A protein surface that mixes greasy side chains, exposed backbone and charged groups poses a chemical problem: a partner must cover the nonpolar parts while repaying every polar group for the water it displaces. Here that surface belongs to an LPXTG-site transpeptidase (sortase) family protein from Chloroflexota, and the partner is an 84-residue minibinder. All structures and changes in binding described here come from computation, not experiment.

The target sequence is: MLPASAARSRAKIFSQRPASSVDLIQEIPALHIAARILGVPQSGSSWDVRWLGAAVGWLEGSAFPTWAGNTVLAGHVWNADNTPGVFASLRELRRGHLVHIHAFGRTYVYEVRENKVIEGPDAAGEVFRHEEEDWITLLTCEGYDPLTGRYRSYRIVRAVRVEVK

The starting binder is: MSAAERLIDYLDEAFRRRGGKLSDSIRRRLRRFFREHGLDDDDDDDELEYWVQRFAGKNYFIVAFGGYFFQVTDDDNLEIQKIR

Structure prediction before any mutation:
Amino acid sequence: MLPASAARSRAKIFSQRPASSVDLIQEIPALHIAARILGVPQSGSSWDVRWLGAAVGWLEGSAFPTWAGNTVLAGHVWNADNTPGVFASLRELRRGHLVHIHAFGRTYVYEVRENKVIEGPDAAGEVFRHEEEDWITLLTCEGYDPLTGRYRSYRIVRAVRVEVK
Amino acid sequence: MSAAERLIDYLDEAFRRRGGKLSDSIRRRLRRFFREHGLDDDDDDDELEYWVQRFAGKNYFIVAFGGYFFQVTDDDNLEIQKIR
Repeated sequence: MLPASAARSRAKIFSQRPASSVDLIQEIPALHIAARILGVPQSGSSWDVRWLGAAVGWLEGSAFPTWAGNTVLAGHVWNADNTPGVFASLRELRRGHLVHIHAFGRTYVYEVRENKVIEGPDAAGEVFRHEEEDWITLLTCEGYDPLTGRYRSYRIVRAVRVEVK
Repeated sequence: MSAAERLIDYLDEAFRRRGGKLSDSIRRRLRRFFREHGLDDDDDDDELEYWVQRFAGKNYFIVAFGGYFFQVTDDDNLEIQKIR
């Protein structure tokens, strides 16, 4: 038989925070974005992000969201139905703008330090660059080429954690 | 029961429900960490906060206690990080 005080303590913990899934949310106040973060499995050296819809995708193999390292989060510029995607206005982020990740009962605040378009054979190295601190890299395709039907470049926004609340 | 054993019991149950098993290595690492950081000195009012996040086909069991996050995956990896 469990002691009454121990049983109450365990029951209180379970009723406050049951062992169940909790949505991780990315919020970008300047762009009025709030979207779920979903995990995207790595298959070989690639990730299929076409199923994401309006969600933001954590690319498996990058740092787990809110932990030290470079967390890579992908999103669409256009949805499949040609409506604006979650990252339609990513180009408008500037240094000093904030990105929030709401997770595990806390809000992680990241400050944008870089917003650029990258292309060429070294693009993957830029997206997945190693970091010791908690950084995020927001990723989307840029520069659609109508002749090939493919994107020629990627937009990345890099932000570093400056606060946990 | 010590706080380490309470966390381990939770993880054992969580893994068992999903057909897995928490390794002895992770049990020992958790016990050592709690001991070395004085986390076993809890009274009855201390709280463990729990989350399970499924990402990319794996479960991530995240526990907050004593100013730390403990992350255990169902592929038997343990990561520990200060909350602040």

Every mutation is in the binder. Each mutant is made from, and compared with, the current lead, which at first is the starting binder.

## Mutant 1: positions 50 and 52

What do Y50→R and V52→I do together? The mutant is predicted to bind worse, and both are dropped. Loop residue Y50 only grazes the target's R10, R17 and P18, while V52, in the first strand, makes a backbone hydrogen bond with the target's S20. The mutant cannot be placed reliably. A new positive charge near target arginines may be unwelcome, but the two effects cannot be separated.

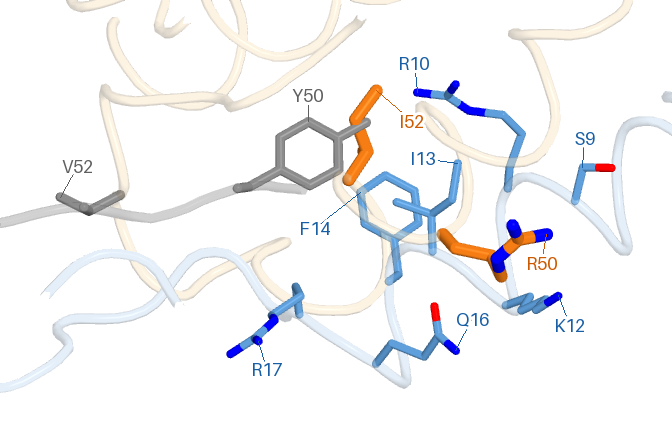
Y50→R and V52→I are laid onto the earlier pose near the target's R10, F14 and R17, with old side chains gray, new ones orange and target residues blue. These views use one predicted model apiece and draw its polar contacts as dashes; the discussion ignores those that don't recur across predictions.

## Mutant 2: position 84

How does R84→D, at the binder's C terminus, fare? Predicted affinity is higher. The arginine has no lasting contact with the target, whereas the aspartate forms a salt bridge with the target's R161 in a shifted pose. Trading like charges for opposite ones plausibly explains the gain. This mutant becomes the current lead.

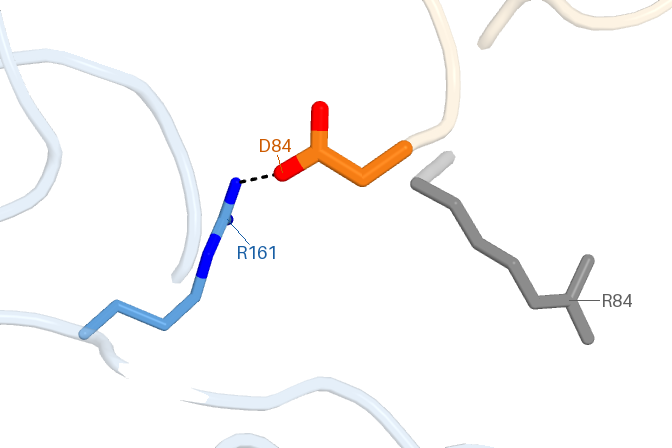
R84→D is shown with the target's R161.

## Mutant 3: position 51

What follows from W51→T in the first strand? It is computed to be strongly unfavorable, so the lead keeps W51. The tryptophan rests against the target's V22 and F104, and with threonine no dependable pose emerges. In this sequence, the large ring seems to supply nonpolar contact that nothing else replaces.

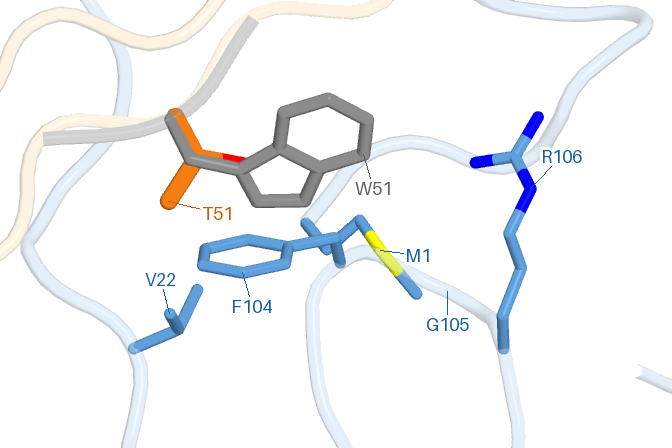
W51→T is overlaid on the earlier pose beside the target's V22, F104 and R106.

## Mutant 4: position 79

Does E79→K, in the fourth strand, help or hurt? It is expected to help, and it joins D84 in the current lead. Both glutamate and lysine lie against the target's W67, though the pose moves. Lysine's long carbon chain and positive tip can suit the electron-rich face of a tryptophan, which is a possible reason, but the contacts alone do not explain the gain.

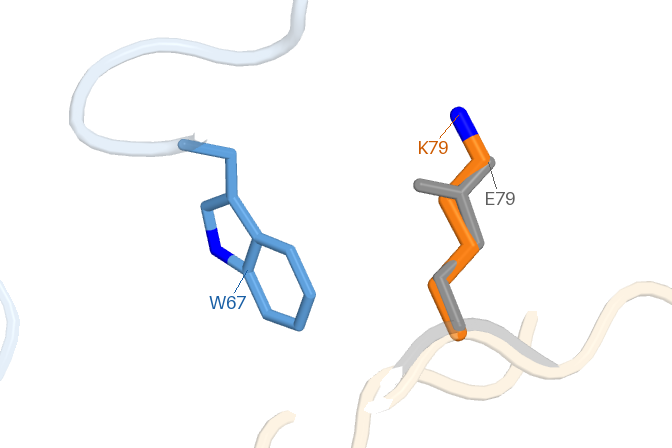
E79→K is shown with the target's W67.

## Mutant 5: position 55

What is the effect of F55→A in the first strand? Predicted affinity is far lower, and the mutation is discarded. F55 nestles among the target's L24, I37, L38, G39, W58, F64 and P65, a largely hydrophobic pocket. The alanine mutant has no trustworthy placement, probably because a methyl group leaves most of that pocket empty.

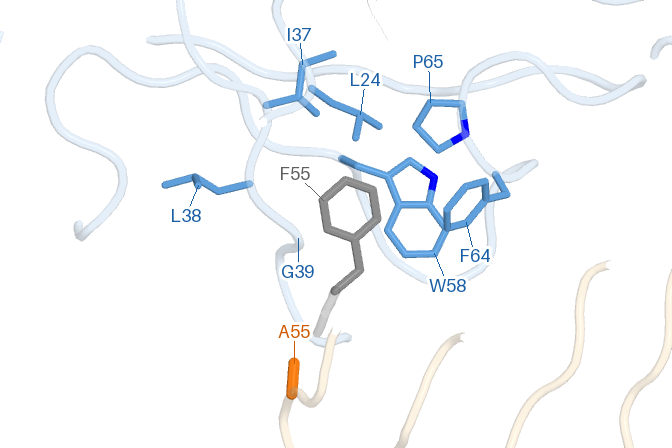
F55→A is set on the earlier pose among the target's L24, I37, L38, G39, W58, F64 and P65.

## Mutant 6: position 4

What about A4→S in the first helix? The mutant is predicted to bind about as well as the current lead, which stays as it is. The pose shifts, but neither alanine nor serine keeps any contact with the target, so the added hydroxyl appears to have little to gain or lose.

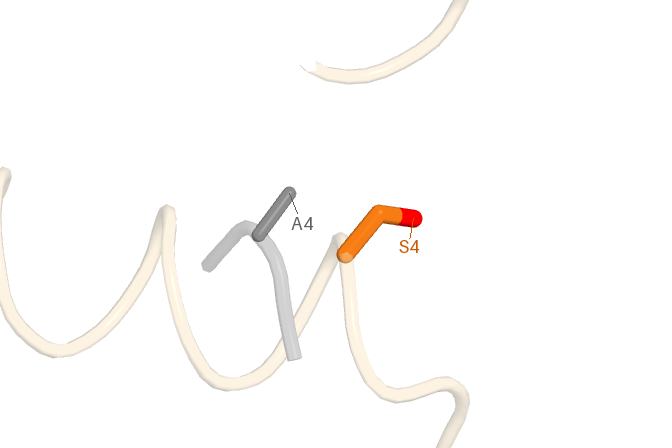
A4→S is shown with no target residue near enough to draw.

## Mutant 7: position 58

How does the binder respond to K58→H in the second strand? It is less likely to bind, by the model, and K58 stays. Lysine forms a salt bridge with the target's E60, while histidine only brushes that residue and the binder sits in a different pose. Shorter and mostly uncharged at neutral pH, histidine is presumably a poor partner for this carboxylate.

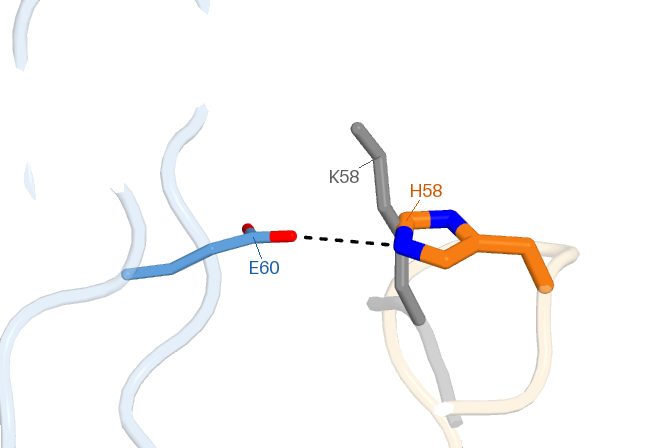
K58→H is shown near the target's E60, with the old binder laid onto the new pose.

## Mutant 8: positions 55 and 83

What happens with F55→V and I83→Q together? The pair is expected to hurt badly, and neither is kept. In the lead, F55 fills its hydrophobic pocket and loop residue I83 leans on the target's R106; the mutant's pose is too uncertain to read. Valine is greasy but much smaller than phenylalanine, so an underfilled pocket would agree with mutant 5, although Q83 may share the blame.

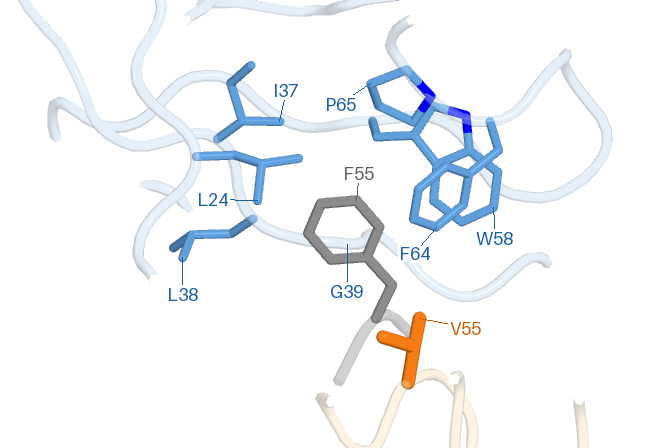
F55→V is overlaid on the earlier pose with the target's L24, I37, W58, F64 and their neighbors.

## Mutant 9: positions 47 and 51

And E47→M combined with W51→T? This mutant is predicted to bind better, and both mutations enter the current lead. Loop residue E47 hardly reaches the target's R10, but methionine settles against the target's F14, a good match of flexible nonpolar chain and aromatic ring. T51 gives up the tryptophan's contacts with the target's V22 and F104 and makes a backbone hydrogen bond with V22.

As the pose shifts, the binder's Y50 takes over the contacts with V22 and F104, its Q53 gains a backbone hydrogen bond to the target's S21, and its I83 leaves the target's R106. W51→T alone is strongly unfavorable in the prediction for mutant 3, so its effect evidently depends on the surrounding sequence.

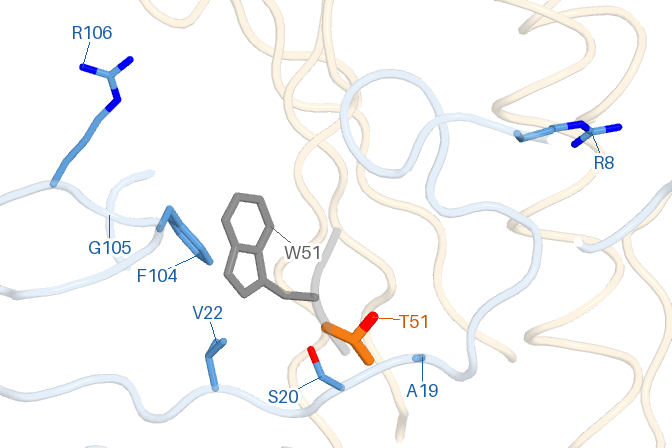
W51→T is shown with the target's S20, V22, F104 and nearby residues.

## Mutant 10: position 47

What does the reversal M47→E do? Predicted affinity is much lower, so M47 remains. Glutamate loses the contact with the target's F14 and finds no steady substitute. The pose moves, Y50 comes away from the target's V22 and F104, and T51 loses its backbone bond to V22. Since only position 47 changes, methionine appears to hold this whole stretch in place when T51 is present.

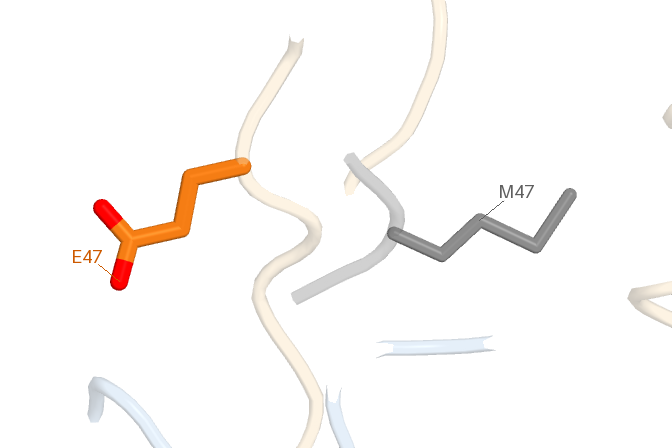
M47→E is shown with the old binder laid onto the new pose and no target residue within drawing range.

## Mutant 11: positions 47 and 71

How does M47→E fare alongside Q71→K? The combination is computed to be very unfavorable and is set aside. In the lead, M47 touches the target's F14, and Q71, in the third strand, lies against the target's W67. The mutant yields no credible pose. Losing methionine could account for the drop by itself, so this pair says little about K71.

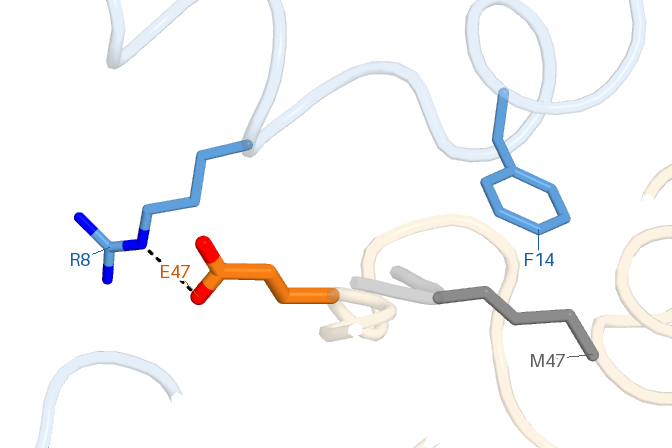
M47→E is shown with the target's R8 and F14.

## Mutant 12: position 71

What does Q71→K do alone? The mutant is far less likely to bind, by the model, and Q71 is retained. Glutamine's neutral amide sits against the target's W67, while the lysine mutant cannot be positioned with confidence. The binder's K79 already touches that ring, so a second positive charge may crowd it, though that is only an inference. A residue that suits one spot beside a tryptophan need not suit another.

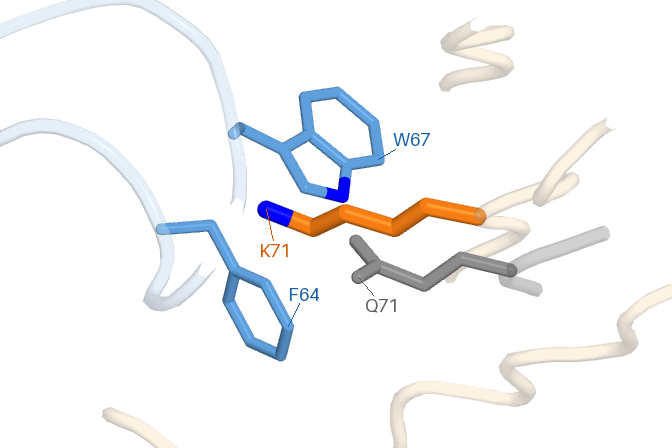
Q71→K is shown with the target's F64 and W67.

## Mutant 13: position 69

What comes of F69→Q in the third strand? It is expected to hurt severely, and the lead keeps F69. The phenylalanine contacts the target's W67, F104 and R106, whose rings and flat guanidinium group are natural partners for an aromatic side chain. With glutamine the pose is unresolved, suggesting that a smaller, polar group cannot fill this role.

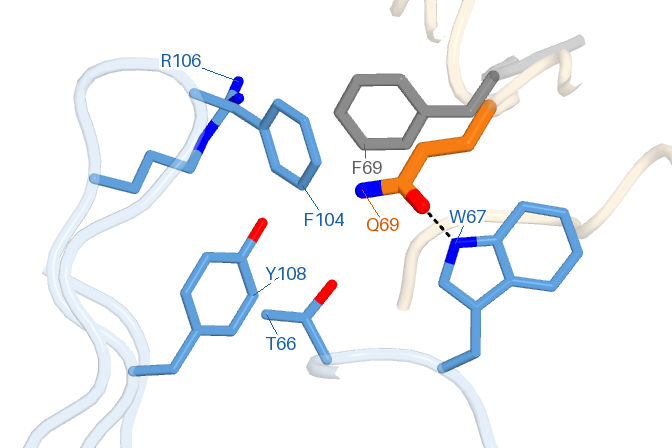
F69→Q is shown with the target's T66, W67, F104, R106 and Y108.

## Mutant 14: position 50

Does Y50→M change the outlook? The mutant is predicted to bind worse, so tyrosine stays. Methionine preserves the contacts with the target's V22 and F104, but the binder's Q53 loses its backbone hydrogen bond to the target's S21. The rigid ring may brace the neighboring strand better than a flexible chain can.

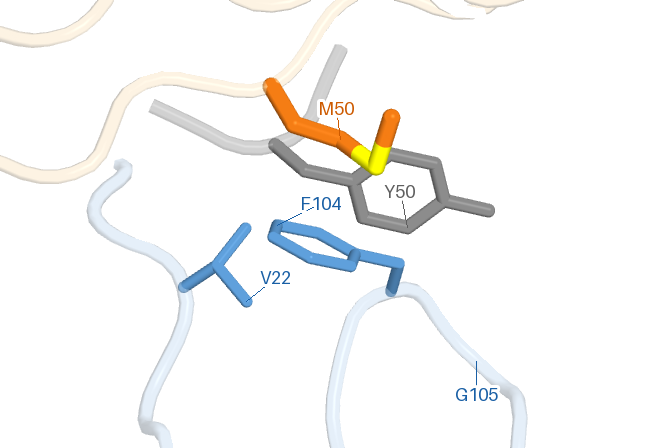
Y50→M is shown with the target's V22, F104 and G105.

## Mutant 15: positions 55 and 71

What results from pairing F55→A with Q71→K? Predicted affinity falls sharply, and neither is carried forward. The mutations remove the ring from the pocket around the target's W58 and F64 and replace the amide beside its W67, leaving no reliable pose. Each is computed to be very unfavorable alone, and there is no sign that one offsets the other.

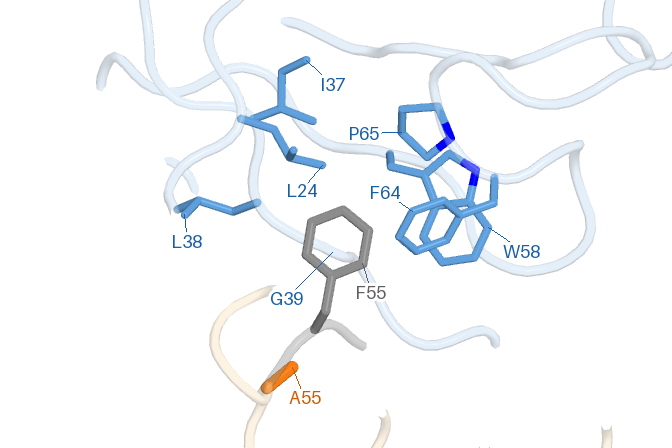
F55→A is laid onto the earlier pose amid the target's L24, I37, W58, F64 and their neighbors.

## Mutant 16: positions 55 and 56

How do F55→V and A56→K perform together? They are computed to be highly unfavorable, and the lead is unchanged. Next to the pocket-filling F55, loop residue A56 now makes a backbone hydrogen bond with the target's G39 and fits closely against its G39, V40, P41, W58 and E60. The mutant has no convincing placement. Valine may be too small and lysine too large, but neither is isolated here.

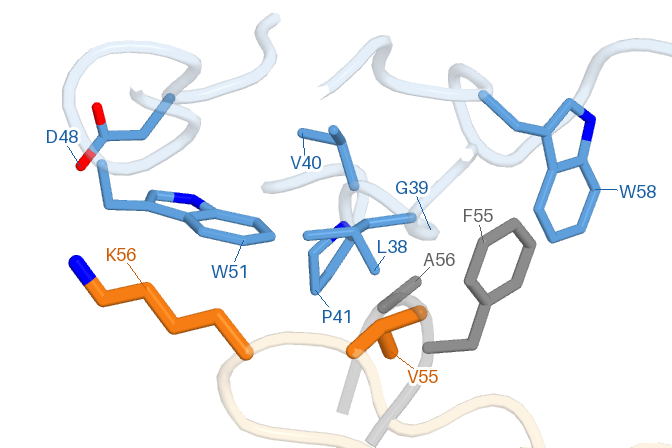
F55→V and A56→K are shown with the target's G39, V40, P41, W58 and nearby residues.

## Mutant 17: position 56

What is the outcome of A56→I? The mutant is predicted to bind far worse and is not kept. Alanine tucks in beside the target's V40, P41 and W58, whereas isoleucine leaves the pose in doubt. Both are nonpolar, so the branched bulk probably does not fit and may prevent the backbone bond to the target's G39.

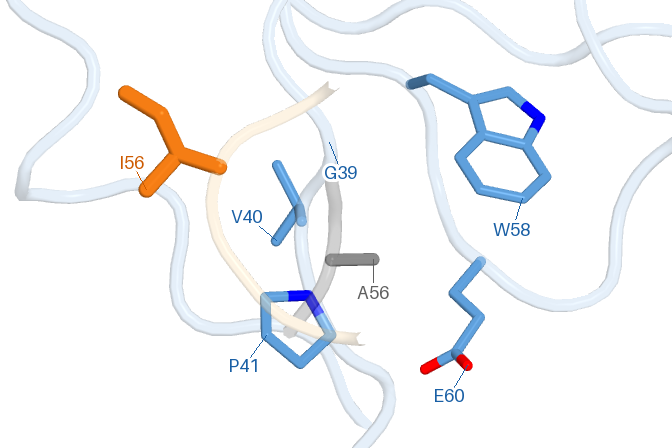
A56→I is overlaid on the earlier pose with the target's G39, V40, P41, W58 and E60.

## Mutant 18: position 56

And A56→S? This mutation is expected to hurt greatly, so A56 stays. Alanine's snug fit against the target's G39, V40, P41, W58 and E60 gives way to an uncertain pose. Serine adds only a hydroxyl, but burying one without a partner is costly. Together with the isoleucine and lysine mutants, this suggests a spot that accepts neither extra bulk nor polarity.

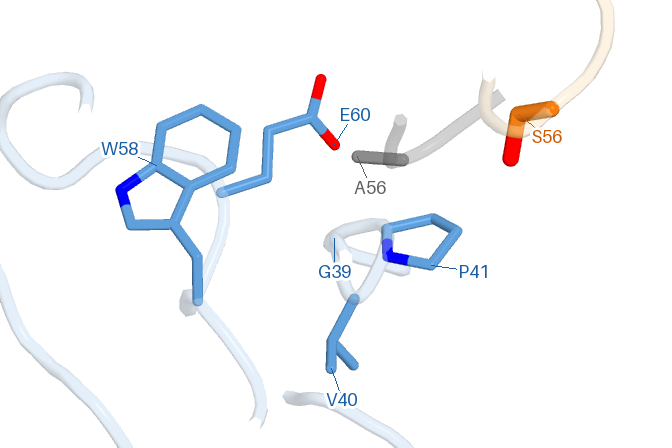
A56→S is set on the earlier pose with the target's G39, V40, P41, W58 and E60.

## What this target wants

The best design overall is mutant 9, which carries E47→M, W51→T, E79→K and R84→D. It is predicted to bind far better than the starting binder, with a confidently modelled interface.

Its sequence is: MSAAERLIDYLDEAFRRRGGKLSDSIRRRLRRFFREHGLDDDDDDDMLEYTVQRFAGKNYFIVAFGGYFFQVTDDDNLKIQKID

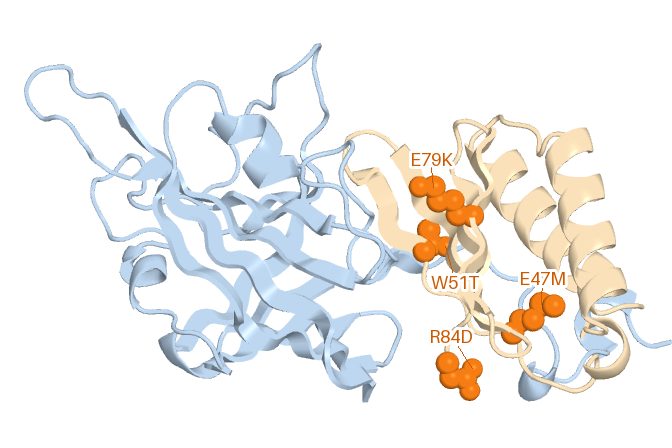
The whole final complex is shown with the target pale blue, the binder pale orange and the side chains that differ from the start as orange spheres.

The predictions favor an aromatic core: binder F55 in the pocket lined by the target's L24, I37, W58 and F64, and binder F69 against the target's W67, F104 and R106. The binder's Y60 and I62 also cover the target's F64, though neither is tested. Position 56 favors a small, nonpolar alanine that lets the backbone reach the target's G39.

Along the first strand and the loop before it, the predictions favor a cooperating set: nonpolar M47 on the target's F14, aromatic Y50 on its V22 and F104, and backbone hydrogen bonds from T51 and Q53 to its V22 and S21. Among polar residues, they favor K58 opposite the target's E60, and neutral Q71 with positive K79 at its W67. Aspartate is preferred to arginine at 84, although its salt bridge is not seen in the final interface.

By the same predictions, a design should avoid shrinking F55, making position 69 polar, adding bulk or a hydroxyl at 56, and placing histidine at 58 or lysine at 71. It should also avoid giving up W51 for threonine without M47 in support.